# Substitutions in a minibinder against a DUF5659 domain-containing protein

The target was a DUF5659 domain-containing protein from the Patescibacteria group.

Target sequence: MKNEIQAHEGFYGTSDLALAAVISLSSPILIVDKRNPRRAEFYFRQDADLDRLVDEYWKGQLKVEPQQYFNQLRIVKARLYGEE

Starting binder sequence: SIFDELARLFRAAIVSPDAKARFAALYKEVRDFLRASDSLDAHRRLRKLIRKLISEAADQGASEAVLRGFLDIAKLVHSTLSKRFGWSPEDDQ

A model of the two together, with the target as the first chain:
Amino acid sequence: MKNEIQAHEGFYGTSDLALAAVISLSSPILIVDKRNPRRAEFYFRQDADLDRLVDEYWKGQLKVEPQQYFNQLRIVKARLYGEE
Amino acid sequence: SIFDELARLFRAAIVSPDAKARFAALYKEVRDFLRASDSLDAHRRLRKLIRKLISEAADQGASEAVLRGFLDIAKLVHSTLSKRFGWSPEDDQ
Repeated sequence: MKNEIQAHEGFYGTSDLALAAVISLSSPILIVDKRNPRRAEFYFRQDADLDRLVDEYWKGQLKVEPQQYFNQLRIVKARLYGEE
Repeated sequence: SIFDELARLFRAAIVSPDAKARFAALYKEVRDFLRASDSLDAHRRLRKLIRKLISEAADQGASEAVLRGFLDIAKLVHSTLSKRFGWSPEDDQ
């Protein structure tokens, strides 16, 4: 399924910036991995709540407050540019 | 046991100011263990230990350096299990 191939032993990783922003509304970004310069990856702690949120996201059923989402997307992009 | 000793070393590294260097050394220890063993069971036991330690580190608020070290080790263990034994995470879910 979508980004599940990046789950490694309690980590959930995604390169989808929108999804990273949505997850980060309720969970901290643990790692920003930029070792592949063409594809940054954001890692989160995997748990049942995250799995449910990710499923809802891909089904198009997840709802978020727009100002909170926009602010969080800006933070995710700032982590991307400043991680080095 | 070897797993008890690894657990002790990992737990010390989680709280160490030298986490980057200690995790580099632990990566090599894990790699050497995996290379020395042909046992699927031993590999799966190591994976389970690593997963438990990741959970402990996250609960303690471990630094990004510690969590990066664990991520690299988790990828090593996963790729070794997958390549040598045809294993996938669903096999142990």

All structures were computed, as was every gain, loss or preservation of binding, and none was measured.

## 1. H to R at position 78

Binder H78, in helix 4, only grazed target H8. Replacing it with R left predicted binding about the same. R78 hydrogen-bonded to the backbone of target A7, with no evident benefit, and the starting design remained the running best.

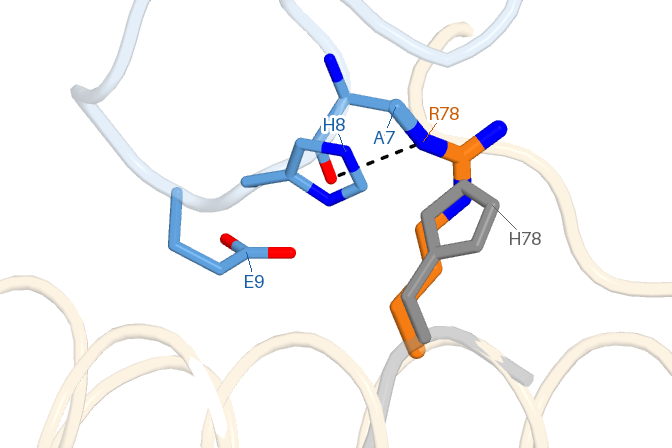
H to R at position 78 with target A7, H8 and E9, showing the old side chain in gray, the new one in orange and target residues in blue. These views use one predicted model apiece and draw its polar contacts as dashes; the description keeps to bonds found in a majority of the models.

## 2. R to H at position 47 and K to F at position 75

Binder R47, in helix 3, lay against target E9 and formed a salt bridge with it. Binder K75, in helix 4, touched target H8, hydrogen-bonded to Y43 and sat near the like-charged R35.

The design was predicted to bind worse and was dropped. H47 still touched E9 but offered a hydrogen bond in place of the salt bridge, while F75 kept only the H8 contact. Either polar loss could have been responsible.

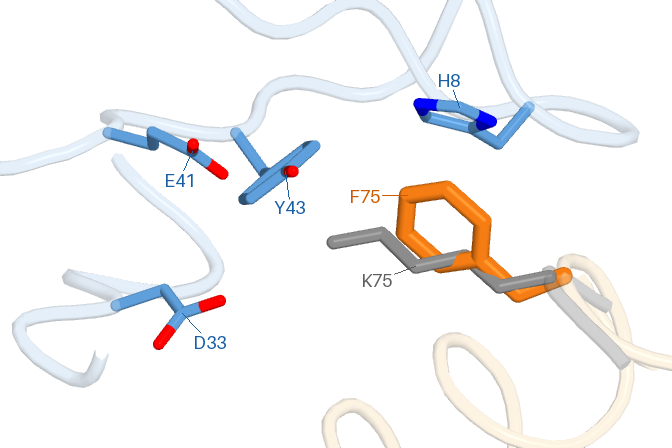
K to F at position 75, with target H8, D33, E41 and Y43.

## 3. R to F at position 68

Binder R68, in helix 4, hydrogen-bonded to the backbone of target V32, close to the positive charge of R35. With F in its place, the modelled interaction was essentially unchanged. The ring lay across target I31, D33 and R35, but the hydrogen bond and some packing elsewhere disappeared. Gains and losses may have cancelled, and the running best stood.

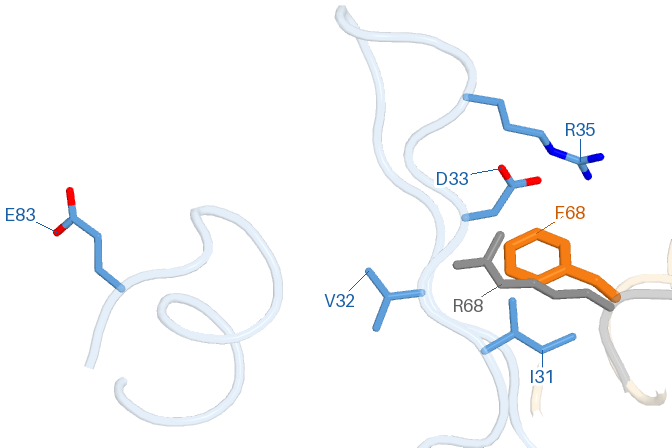
R to F at position 68, with target I31, V32, D33 and R35.

## 4. D to Q at position 72 and H to L at position 78

In binder helix 4, D72 formed a salt bridge with target R35, and H78 brushed target H8. Predicted binding was weaker after the paired substitution, which was not kept. The neutral Q72 scarcely reached R35, and L78 rested on target E9. Losing the charge pair was a plausible cause, although its effect was not isolated.

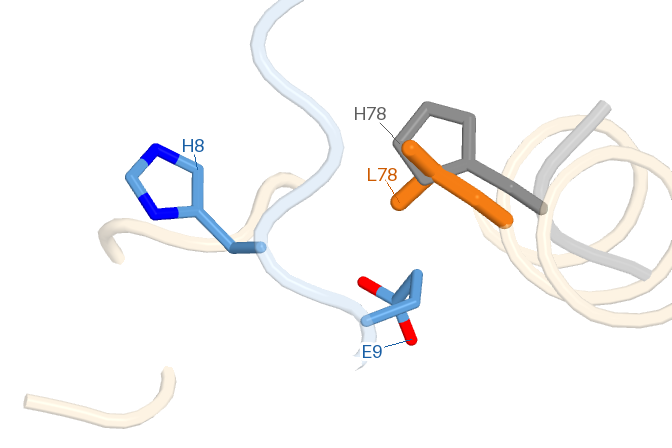
H to L at position 78, with target H8 and E9.

## 5. L to Y at position 71

Binder L71, in helix 4, nestled against the target strand residues F11, I31 and Y43. The Y variant was less likely to bind, by the model, and was discarded.

Y71 kept those partners, reached target H8 and hydrogen-bonded to Y43. However, binder L67 and F70 both lost target F11. The larger ring probably disturbed the packing of its neighbours on this hydrophobic patch.

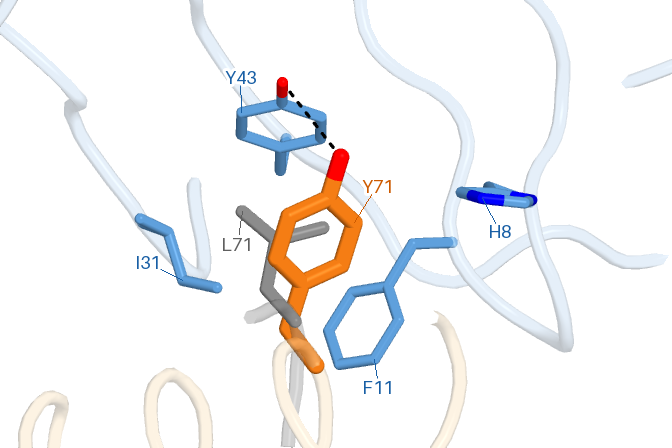
L to Y at position 71, with target H8, F11, I31 and Y43.

## 6. E to K at position 64

Binder E64, in helix 4, touched target I31 and formed a salt bridge with R79, although the like-charged E83 was nearby. The modelled interaction got weaker with K, so E64 stayed.

K64 made only a glancing contact with target E84, and binder L67 lost target F11. Pairing with R79 apparently mattered more than relieving any repulsion from E83.

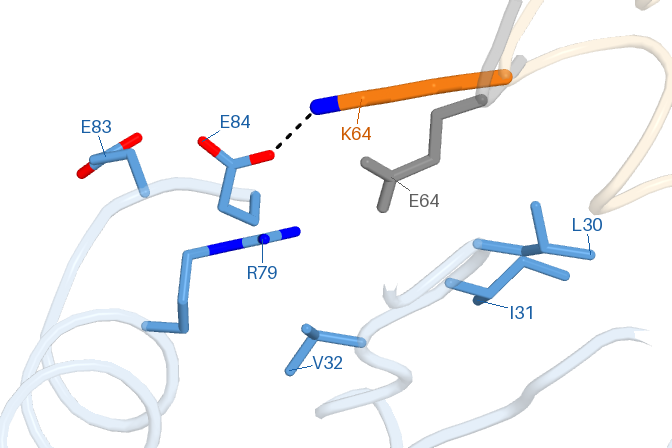
E to K at position 64, with target I31, R79, E83 and E84.

## 7. L to V at position 67 and L to W at position 71

Both leucines sat in binder helix 4, with L67 against target F11, L30 and I31, and L71 against F11, I31 and Y43. This design was predicted to bind far worse and was rejected.

It had no reliable bound arrangement from which to read contacts. Crowding by W71 would fit the result for Y71, but V67 may also have contributed.

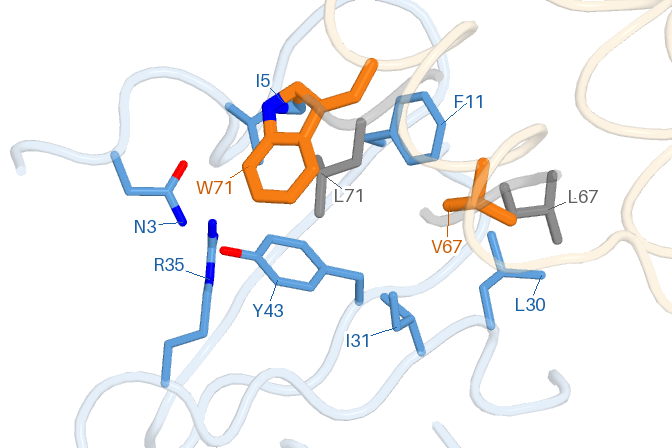
L to V at position 67 and L to W at position 71, with target F11, L30, I31 and Y43.

## 8. E to A at position 64

This substitution removed the binder carboxylate that paired with target R79, along with the stretch of side chain touching I31. Predicted binding was again weaker, and the running best was unchanged.

A64 had no persistent target contact, and binder I54, A58 and L67 each lost some packing. Since A added no positive charge, the result suggested that the contacts of E64 were useful in themselves.

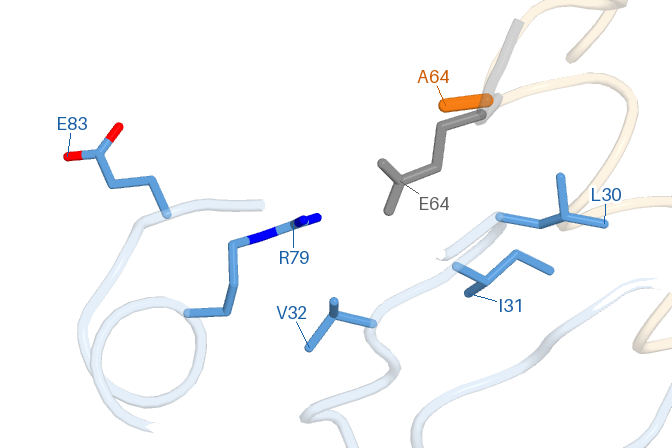
E to A at position 64, with target I31, R79 and E83.

## 9. I to L at position 54 and L to F at position 71

Binder I54, in helix 3, rested on target E9 and F11, while binder L71 met F11, I31 and Y43. By the model, the double variant was far less likely to bind, and it was set aside.

The binder could not be placed on the target with confidence. Every aromatic residue tried at position 71 had accompanied a predicted loss, suggesting limited room there, although the part played by L54 was unknown.

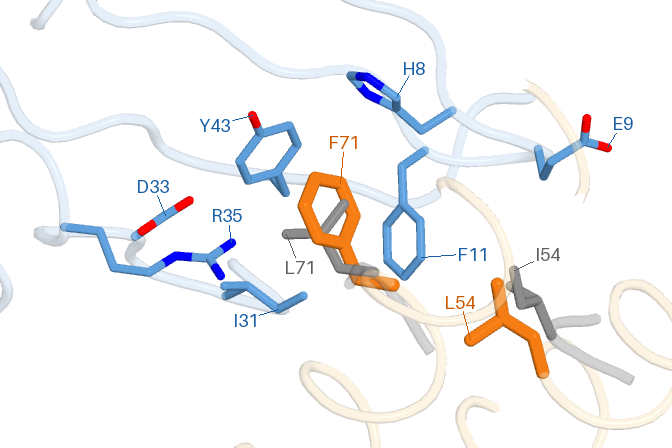
I to L at position 54 and L to F at position 71, with target E9, F11, I31 and Y43.

## 10. R to Y at position 68

The residue replaced was again binder R68, which hydrogen-bonded to the target V32 backbone near R35. The Y variant was predicted to bind about as well as the running best and did not displace it.

Y68 covered target I31, D33 and R35 and also preserved the hydrogen bond. As with F68, packing by binder I54, A58 and E64 was partly lost, perhaps offsetting the ring's contribution.

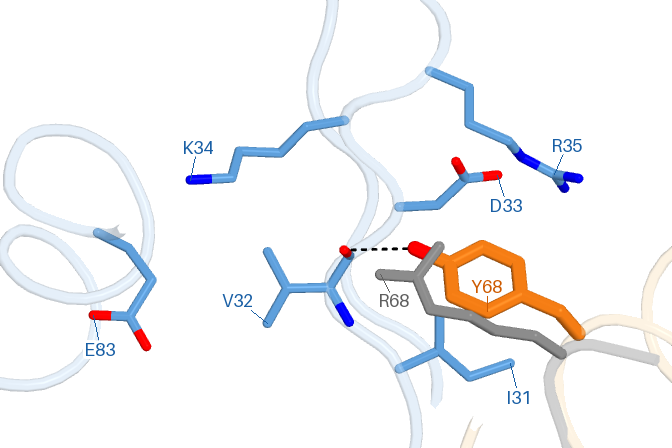
R to Y at position 68, with target I31, V32, D33 and R35.

## 11. E to D at position 64 and F to L at position 70

In binder helix 4, E64 engaged target I31 and R79, and F70 leaned on target F11. Together the substitutions made the modelled interaction weaker, and neither was retained.

L70 still met F11, but D64 held no lasting contact despite keeping the negative charge. The shorter side chain may have been unable to reach R79, though a cost from L70 could not be excluded.

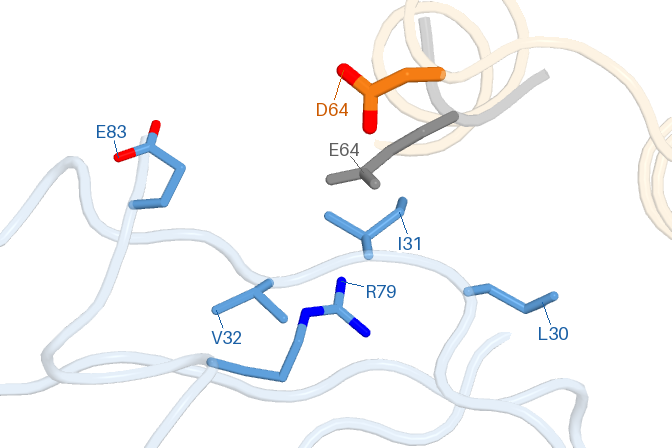
E to D at position 64, with target I31, R79 and E83.

## 12. D to S at position 72

Here binder D72, the salt-bridge partner of target R35, was changed alone. The design was predicted to bind worse, leaving the starting sequence as the running best.

S72 made no consistent contact. Binder E64 also lost target I31 and R79, and binder L67 lost F11. In this setting, the acid may have helped to seat helix 4.

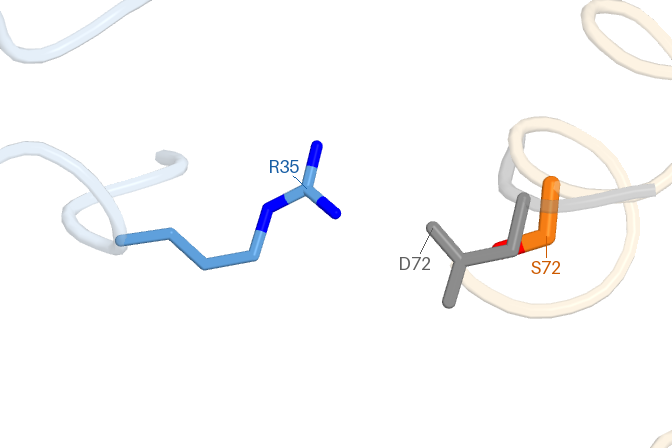
D to S at position 72, with target R35.

## 13. L to Y at position 67

Binder L67 lay against the hydrophobic target residues F11, L30 and I31. With Y at this position, predicted binding was stronger, and the design became the running best.

Y67 touched L30 and I31 but not F11. Binder R47 and R51 gained hydrogen bonds to the target H8 backbone, and binder K75 reached target I5. Meanwhile, binder I54 lost target E9, F70 lost F11, and D72 lost its salt bridge with R35. A small shift of the whole binder may have helped, but these mixed changes did not clearly explain the gain.

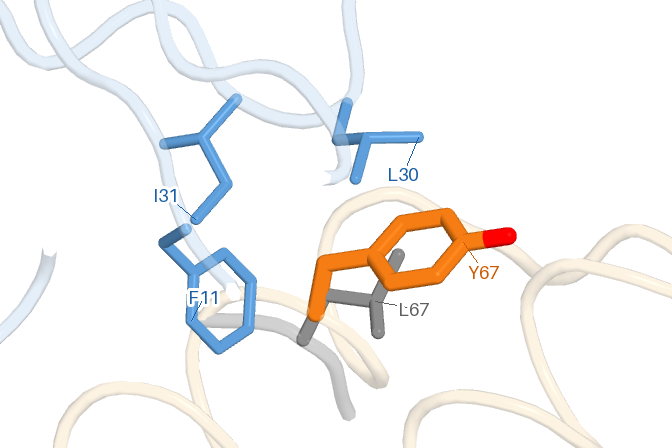
L to Y at position 67, with target F11, L30 and I31.

## 14. I to Q at position 54 and R to F at position 68

In the running best, binder I54 touched target F11, while binder R68 lay on I31 and hydrogen-bonded to the V32 backbone. The modelled interaction got stronger, and both substitutions were carried forward alongside Y67.

Q54 kept the F11 contact and added a hydrogen bond to the target E9 backbone, a dual role unavailable to isoleucine. F68 spread over target I31, D33 and R35. Binder F70 regained F11 and D72 regained its salt bridge, although K75 lost I5. F68 alone had made little difference earlier, but that design lacked Y67, so neither substitution could be given the credit.

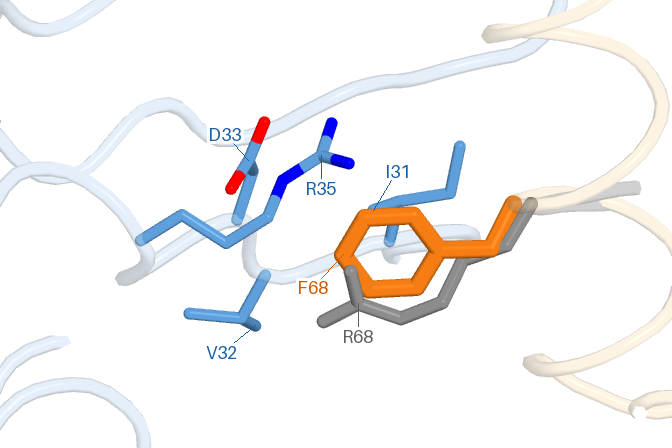
R to F at position 68, with target I31, V32, D33 and R35.

## 15. A to F at position 58

The small binder residue A58, in helix 3, touched only target R45. The F variant was predicted to bind better and took over as the running best.

F58 kept R45 and extended to target F11 and L30, with no contacts lost elsewhere. The ring probably filled space that alanine had left open, burying more of the hydrophobic strand surface.

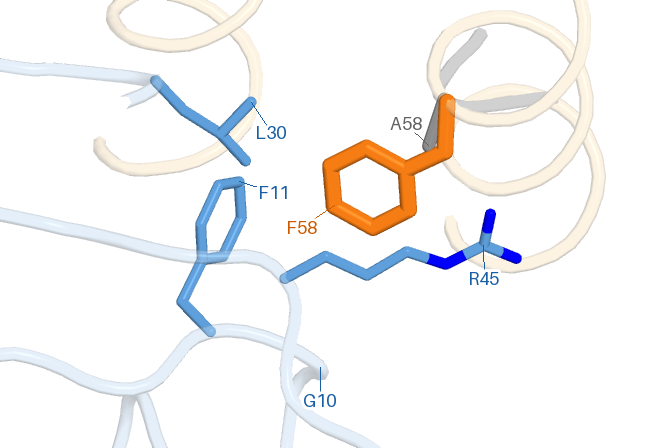
A to F at position 58, with target F11, L30 and R45.

## 16. E to L at position 29

Binder E29, in helix 2, had no regular contact with the target. Predicted binding held about level with L, and the substitution was not adopted. L29 was equally uninvolved, as expected for a position away from the interface.

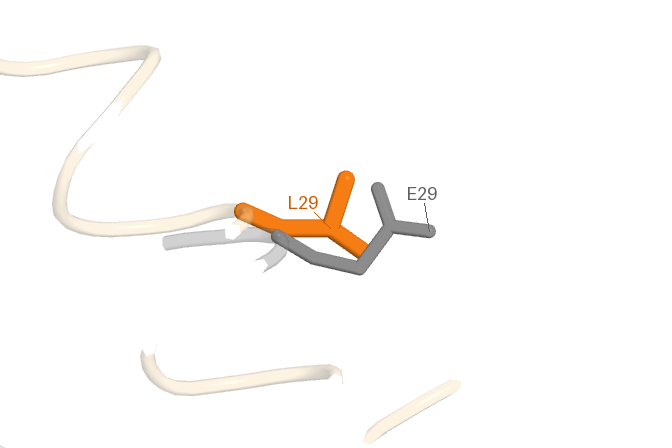
E to L at position 29, with no target residue close enough to be drawn.

## 17. Y to H at position 67

Binder Y67 rested on target L30 and I31 in the running best. The H variant was about as likely to bind, by the model, and Y67 was retained. H67 touched the same residues, suggesting that a smaller, more polar ring was sufficient.

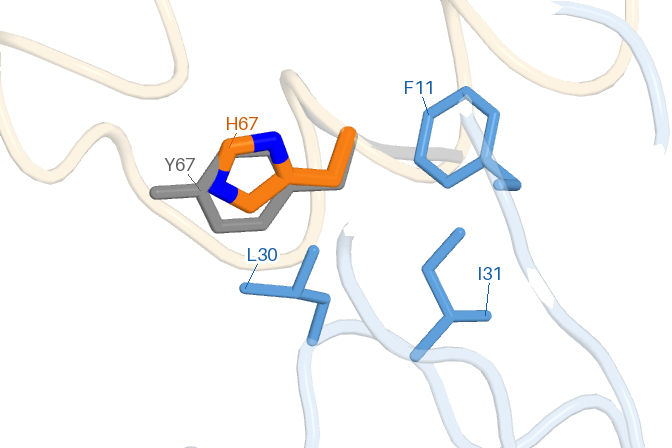
Y to H at position 67, with target F11, L30 and I31.

## 18. Y to S at position 67

This substitution removed the binder ring beside target L30 and I31 altogether. The modelled interaction stayed about the same, and the running best was kept.

Even S67 touched both residues, so an aromatic side chain appeared unnecessary in this background. Binder F58, which also covered L30, may have made the size of residue 67 less important.

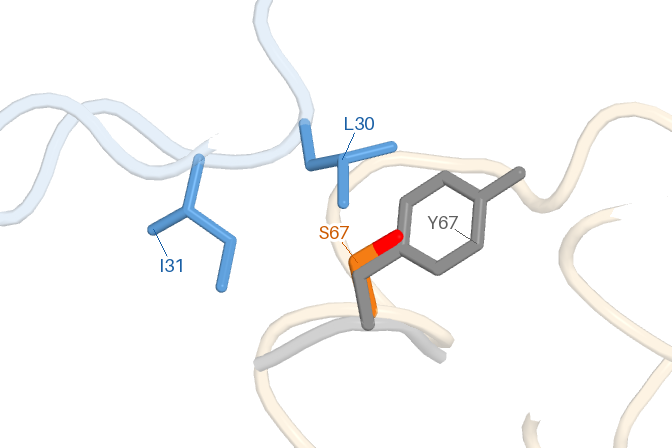
Y to S at position 67, with target L30 and I31.

## The best design

Design 15 was the best overall. It carried I to Q at position 54, A to F at position 58, L to Y at position 67 and R to F at position 68. It was predicted to bind far better than the starting design, and its interface was modelled with confidence.

Final binder sequence: SIFDELARLFRAAIVSPDAKARFAALYKEVRDFLRASDSLDAHRRLRKLIRKLQSEAFDQGASEAVYFGFLDIAKLVHSTLSKRFGWSPEDDQ

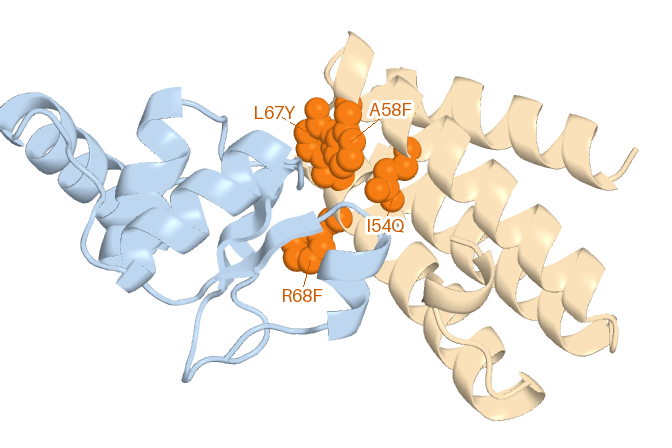
The whole final complex, with the target in pale blue, the binder in pale orange and the side chains that differ from the start as orange spheres.

## What the predictions favored for this target

The predictions favored close coverage of target F11, L30, I31 and Y43 by binder helices 3 and 4. Side-chain size had to suit the site. A large hydrophobic ring helped at binder position 58, whereas position 71 did best with leucine, supported by F70 on target F11. Y improved on L at position 67, but H and S served about equally once Q54, F58 and F68 were present. The polar Q54 and aromatic F68 were favored as a pair, while R, F and Y at position 68 were comparable in the starting design.

Around this patch, the favored design paired opposite charges: binder R47 and R51 with target E9, D59 with R45, E64 with R79, and D72 with R35. The evidence was clearest for a long acidic side chain at position 64, followed by an acid at position 72. The contributions of R51 and D59 were not tested.

The changes to avoid, by the model, were aromatic residues at position 71, shortening or reversing the charge of E64, neutralizing D72, and replacing R47 and K75 together with H and F. Extra contacts alone did not ensure stronger predicted binding, particularly when neighbouring residues lost theirs.